# Tuning a helical minibinder against a fatty acid-CoA ligase fragment

The target, a truncated long-chain-fatty-acid-CoA ligase from Carboxydothermus: MTPREIEDVFYEYAEVLDVAVVGINEPLATENAVAFVVLKDKAYVEKLLEFCRTKLPPRYIPKKIIPVDFIPKTKTGKVLFGELKEKAI

The starting binder, 67 residues long: SMEAFIAALSRETKNDLYDMANLAVDDYLDELEKERAAGGSQKIIREIEEEIAFNERVADIADAALQ

Structure prediction before any mutation:
Amino acid sequence: MTPREIEDVFYEYAEVLDVAVVGINEPLATENAVAFVVLKDKAYVEKLLEFCRTKLPPRYIPKKIIPVDFIPKTKTGKVLFGELKEKAI
Amino acid sequence: SMEAFIAALSRETKNDLYDMANLAVDDYLDELEKERAAGGSQKIIREIEEEIAFNERVADIADAALQ
């Protein structure tokens, strides 16, 4: 299961406005993956985790789900991983 | 090949390359807009468009290797 496939599952949850799933180390597994999410209301982060448990095999649930105000992107809409990683510190 | 070279890079380096390539596309898109607004030569416009296409290909290869 790829980071993009995991992102697609996050988008099924109505509160998710934007998402980026980032692998930290290799191999890419859920114990090495972090999800940055933009939510309509950050109070829903726990419910989002419960939703992920119903939709993803346990090994593909990201290790962390980090609510953020925005995901940094280029003018063409490409995620900027360097700036995004700074938000995880 | 470019694909093989990029696939052999660390995940961190693939992420850096993806960022750098996409930022280069932003810069070349700005340059293209300025050249068109100035009534610039078709040769220069084509050269900028080729740089955009190259960087988009690099970014696409890095992204595929990160999946």
């Amino acid at each position: 299961m790829t980071p993009r496939e995991i992102e697609d599952v996050f988008y099924e949850y109505a509160e998710v406005l934007d998402v980026a799933v980032v692998g930290i180390n290799e191999p890419l597994a859920t114990e090495n993956a972090v999800a940055f999410v933009v939510l309509k209301d950050k109070a829903y982060v726990e419910k989002l985790l419960e939703f992920c448990r119903t939709k993803l095999p346990p090994r593909y649930i990201p290790k962390k789900i980090i609510p953020v105000d925005f995901i940094p992107k280029t003018k063409t809409g490409k995620v900027l991983f360097g700036e995004l990683k700074e938000k995880a510190i | 090949s470019m694909e093989a070279f990029i696939a052999a890079l660390s995940r961190e380096t693939k992420n850096d390359l993806y960022d750098m390539a996409n930022l280069a596309v932003d810069d070349y898109l700005d340059e293209l807009e300025k050249e068109r607004a100035a009534g610039g030569s078709q040769k220069i416009i084509r050269e900028i468009e080729e740089e955009i296409a190259f960087n988009e290909r690099v970014a696409d290869i890095a992204d595929a290797a990160l999946q």

The binder's second helix lay across the target's G23, E26, the loop from T74 to L80, and F81. Its third helix and tail reached target T2 and R4. Every structure and binding outcome here was computed, and nothing was measured.

## 1. Y18E/D26W

Binder Y18 rested against target K78 and F81, while D26 touched T74 and hydrogen-bonded to the K75 backbone. In the Y18E/D26W variant, the predicted interaction was greatly weakened, and no reliable pose emerged. Losing either the aromatic packing or the hydrogen bond could have been responsible.

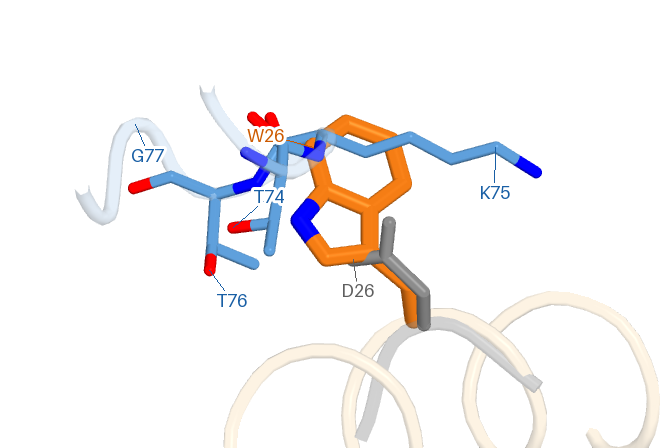
D26W near target T74 and K75, with the variant laid onto the earlier pose (old side chain gray, new orange, target blue). The close-ups each come from a single predicted structure, whose polar contacts are dashed; only those that persist from model to model count as bonds in the text.

## 2. R11Y

Binder R11 touched target G23 and E26, hydrogen-bonding to E26 through its own backbone. Predicted affinity fell. Tyrosine bonded to the G23 backbone and reached target A29, but binder Y18 lost target K78. Arginine's positive charge may suit the acidic E26 better.

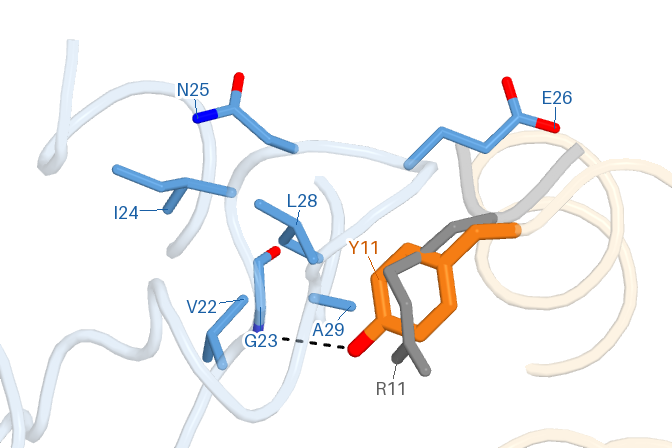
R11Y beside target G23, E26 and A29.

## 3. L29D

Binder L29 only grazed target T76. Modelling L29D suggested much poorer binding, with no dependable pose. So faint a contact hardly explains this; leucine may instead support the binder's fold.

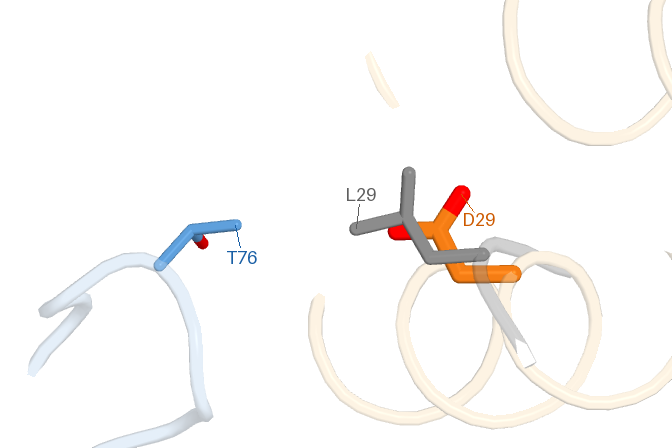
L29D beside target T76.

## 4. A59G

Binder A59, in the third helix, had no lasting target contact. The predicted interaction was essentially preserved. Glycine made no contact either, and the starting design remained the current lead.

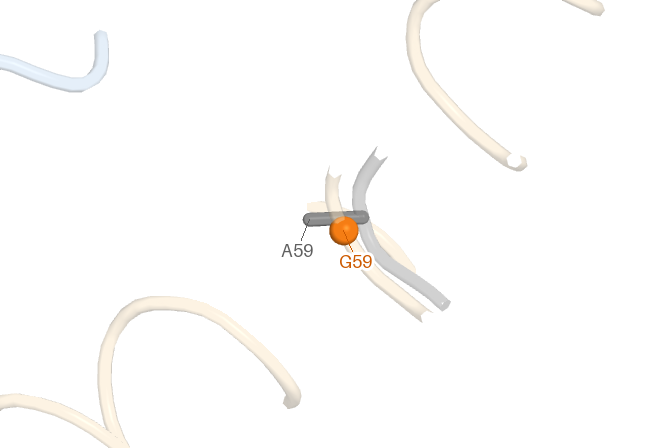
A59G, with no target residue close enough to draw.

## 5. R11K

This replacement kept the positive charge next to target G23 and E26. Predicted affinity dropped sharply, and the model found no convincing pose. Charge alone was apparently insufficient, so arginine's reach or flat guanidinium group may matter.

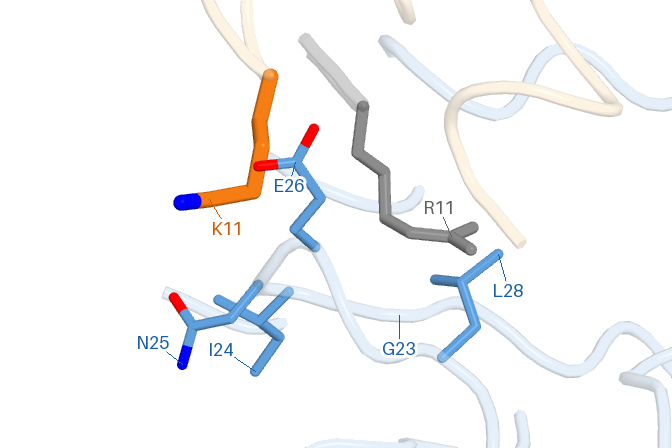
R11K beside target G23 and E26.

## 6. D19N/Q67L

Binder D19 touched target L80 and F81 and hydrogen-bonded to the backbone of F81 and G82. Binder Q67 touched target T2 and bonded to the R4 backbone.

Modelling suggested far poorer binding, with no trustworthy pose. Asparagine lacks the charge that suits backbone NH groups, and leucine's side chain cannot hydrogen-bond, so either change might have hurt.

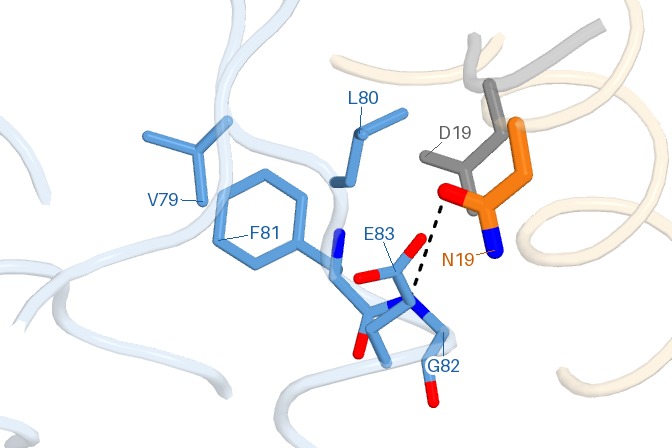
D19N beside target L80, F81 and G82.

## 7. D63E

Binder D63 formed a salt bridge with target R4. With D63E, the predicted interaction was severely weakened and the pose became uncertain. Glutamate's extra methylene may have put the same charge in the wrong place.

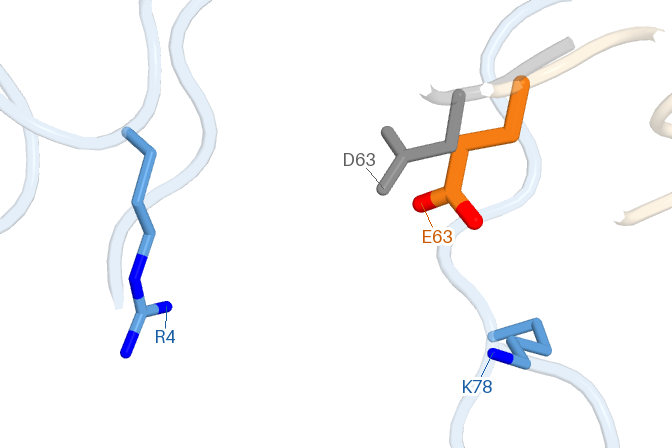
D63E near target R4 and K78.

## 8. A62I

Binder A62, in the third helix, made no steady contact with the target. Predicted affinity increased, and A62I became the current lead.

Isoleucine also stayed off the target, but binder E12 gained a salt bridge with target K85, and binder L66 met target F81. The larger side chain may have adjusted how the helices packed together.

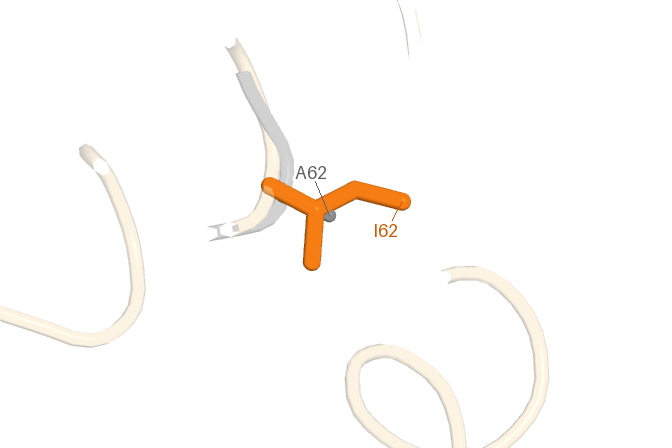
A62I, with no target residue within drawing range.

## 9. R11E

In the current lead, binder R11 lay against target G23 and L28. Modelling R11E suggested much poorer binding and gave no reliable pose. Besides losing arginine's shape, it placed a negative charge near target E26, probably adding repulsion.

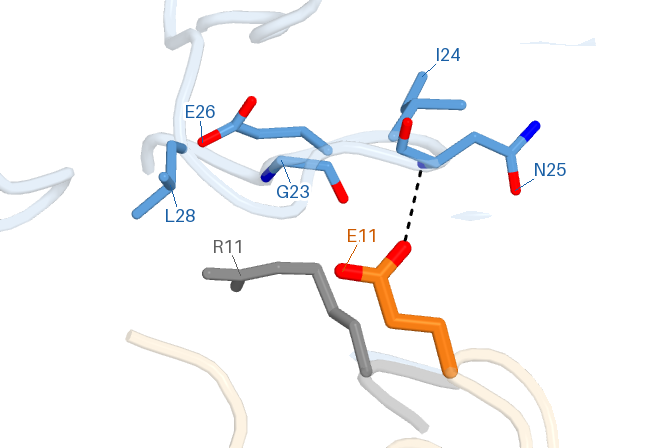
R11E beside target G23, E26 and L28.

## 10. R11L/L29Y

Binder R11 touched target G23 and L28, and L29 brushed T76. The predicted interaction was greatly weakened, leaving no credible pose. Both positions had been sensitive on their own, so neither replacement could be singled out.

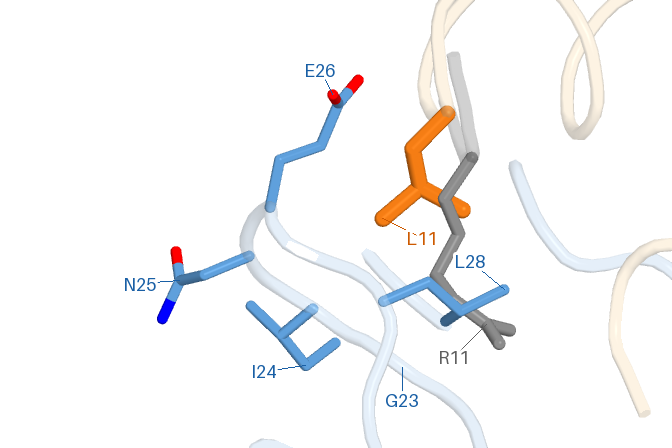
R11L beside target G23 and L28.

## 11. Q67W

The binder's terminal Q67 touched target T2 and hydrogen-bonded to the R4 backbone. Predicted affinity fell steeply. Tryptophan settled on target P3 instead, and binder L66 lost target F81. The new packing apparently could not make up for glutamine's hydrogen bond.

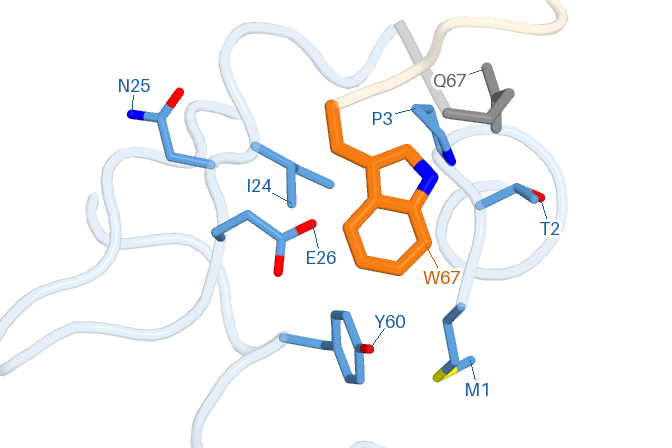
Q67W near target T2 and P3, with the old binder laid onto the new pose.

## 12. N15Y

Binder N15 touched only target F81. Modelling N15Y suggested better binding, and it joined A62I in the current lead.

Tyrosine packed against target V22 and F81 and hydrogen-bonded to the G23 backbone. A ring covering hydrophobic surface, with a polar tip to anchor it, plausibly outweighed the loss of both contacts gained in trial 8.

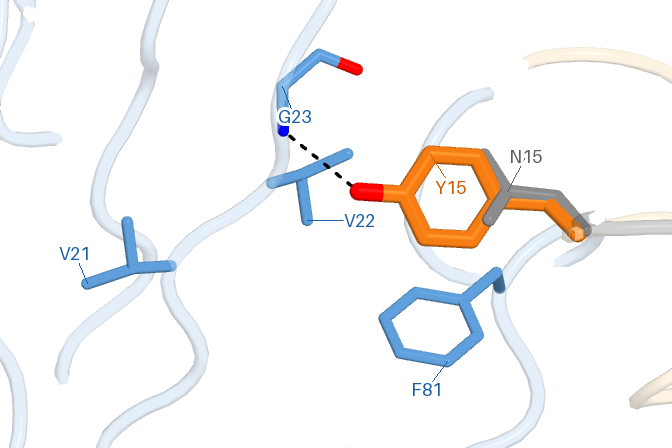
N15Y beside target V22, G23 and F81.

## 13. R36Q

Binder R36, in the second helix, had no persistent target contact. The predicted interaction was about the same. Glutamine also stayed clear of the target and was not carried forward.

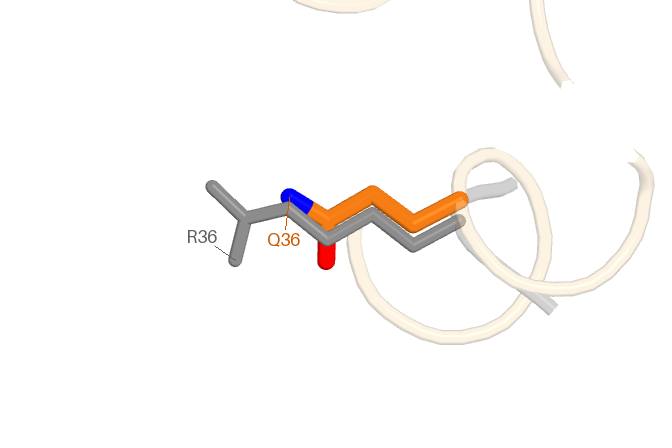
R36Q, with no target residue near enough to show.

## 14. Y15I/L29E

Binder Y15 spanned target V22, G23 and F81, while L29 skimmed T76. Predicted affinity decreased sharply, with no dependable pose. The pair removed tyrosine's ring and hydroxyl and again made position 29 acidic; either could have been costly.

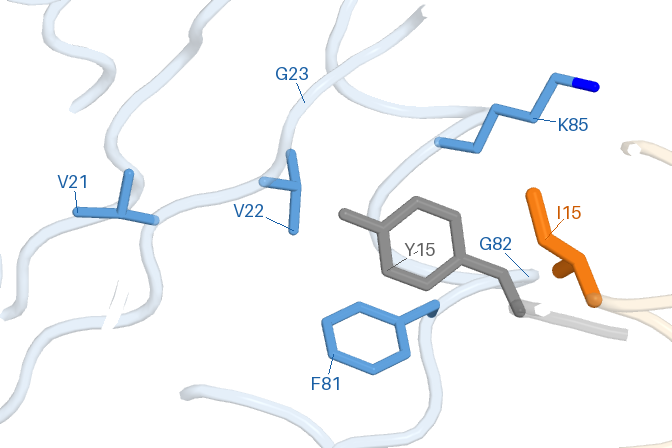
Y15I near target V22, G23 and F81.

## 15. A21V

Binder A21, in the second helix, did not steadily touch the target. Modelling suggested roughly unchanged binding. Valine added no target contact, and the current lead kept alanine.

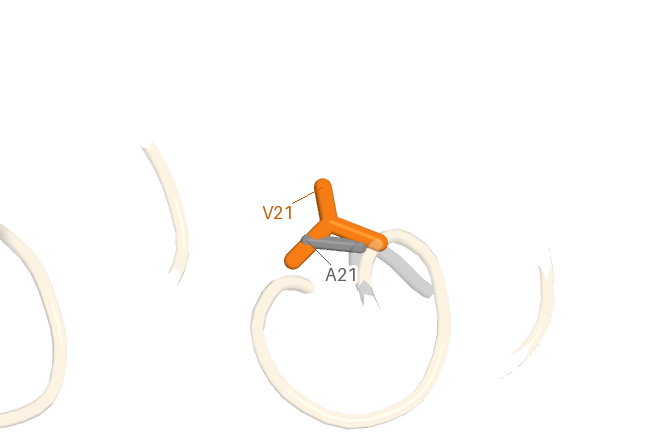
A21V, with no target residue close enough to appear.

## 16. Y15I

This time binder Y15, which touched target V22, G23 and F81, was replaced alone. The predicted interaction was greatly weakened.

Isoleucine scarcely reached target F81, and binder R11, Y18 and D19 lost their packing on target G23, K78 and F81, respectively. A short, branched side chain seemed unable to bridge the patch, loosening its neighbours too.

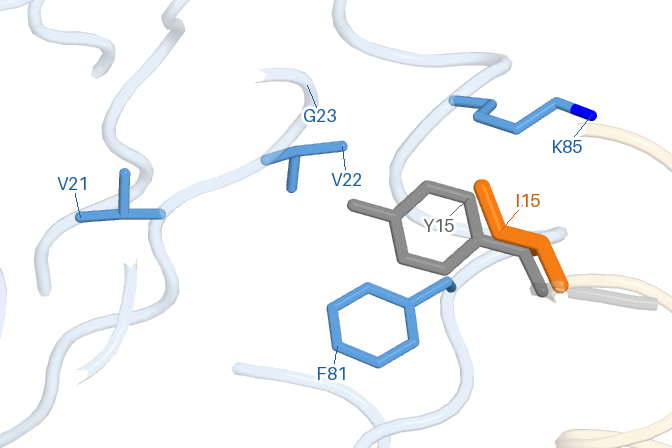
Y15I beside target V22, G23 and F81.

## 17. E12N/D27G

Binder E12 barely reached target K85, and D27 had no steady target contact. Predicted affinity rose, and both replacements entered the current lead.

N12 packed against target K85 and hydrogen-bonded to it, while binder D16 gained a salt bridge to the same lysine. Binder Y18 lost target K78, and G27 stayed off the target. A better hold on K85 may explain the gain, though neither replacement was tested alone.

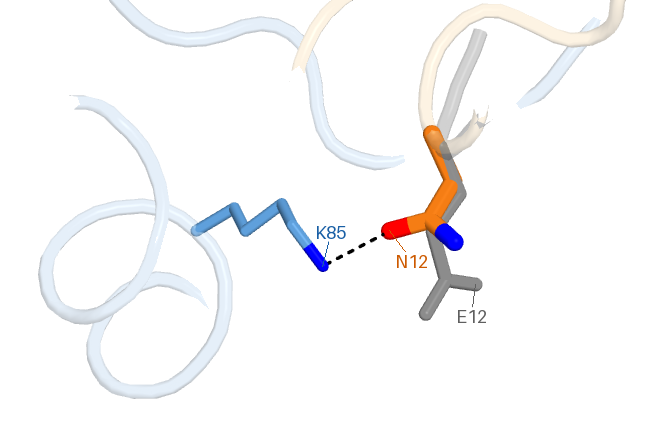
E12N beside target K85.

## 18. N12E/Q67W

Binder N12 was hydrogen-bonded to target K85, and Q67 touched T2 and bonded to the R4 backbone. Modelling suggested far poorer binding.

E12 only brushed K85, while W67 spread over target T2, P3, V21, G23 and A33. Broader packing apparently did not offset the missing hydrogen bonds, though the two replacements' shares were unclear.

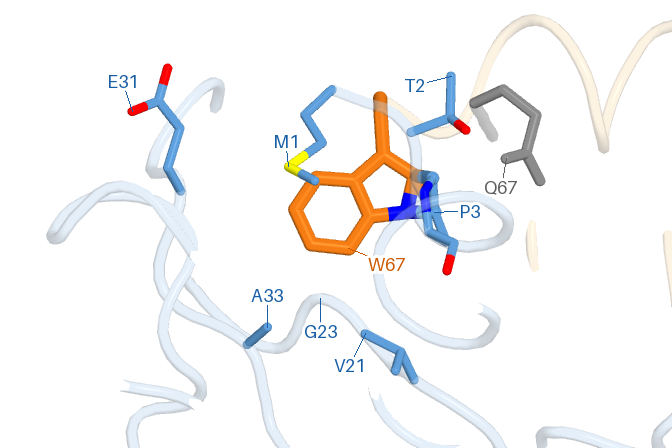
Q67W among target T2, P3, V21, G23 and A33.

## 19. Y15F/A59G

Binder Y15 touched target V22, F81 and K85 and bonded to the G23 backbone, while A59 lay off the interface. The predicted interaction was severely weakened.

Phenylalanine kept V22 and F81 but lost the hydrogen bond. Binder N12 also let go of target K85, and binder D19 stopped packing on F81. The missing hydroxyl was the likelier cause, since A59G alone had been neutral, although in an earlier design.

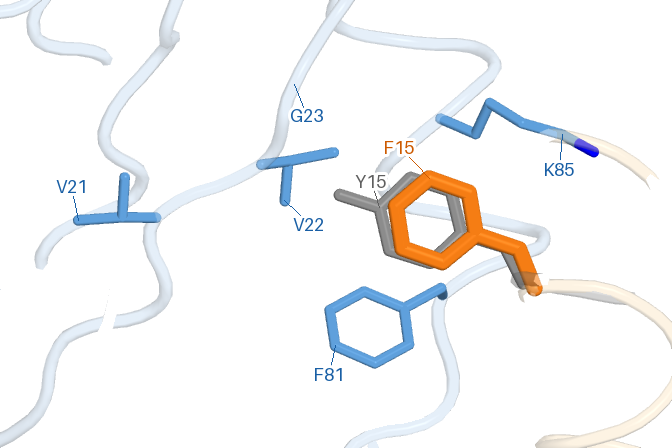
Y15F beside target V22, G23 and F81.

## The final design

The best design carried E12N/N15Y/D27G/A62I. Its modelled interface was confident, and it was predicted to bind far better than the start.

Final sequence: SMEAFIAALSRNTKYDLYDMANLAVDGYLDELEKERAAGGSQKIIREIEEEIAFNERVADIIDAALQ

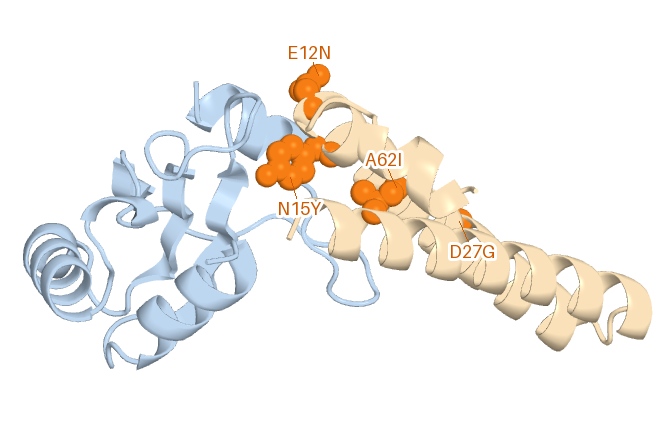
The final complex, with the target pale blue, the binder pale orange and the changed side chains as orange spheres.

## What this target wants

The predictions favored tyrosine at binder position 15, with its ring on target V22 and F81 and a hydrogen bond to the G23 backbone. They also favored arginine at 11, which finally formed a salt bridge with target E26, and the short aspartate at 63 opposite target R4. Glutamine at 67 suited the R4 backbone, and N12 and D16 together held target K85.

Binder Y18, D19, N22, L23, D26 and D30 completed the interface, with the aspartates meeting the target's F81 and G82 backbone and K75. None was replaced alone, so their individual importance remained uncertain. Away from the target, the predictions preferred isoleucine to alanine at 62.

The changes to avoid, by these predictions, were replacing R11, making position 29 acidic, and trading hydrogen bonds for hydrophobic bulk at 15 or 67. Even R11K and D63E were heavily disfavored, suggesting that this surface needs the right geometry as well as the right charge.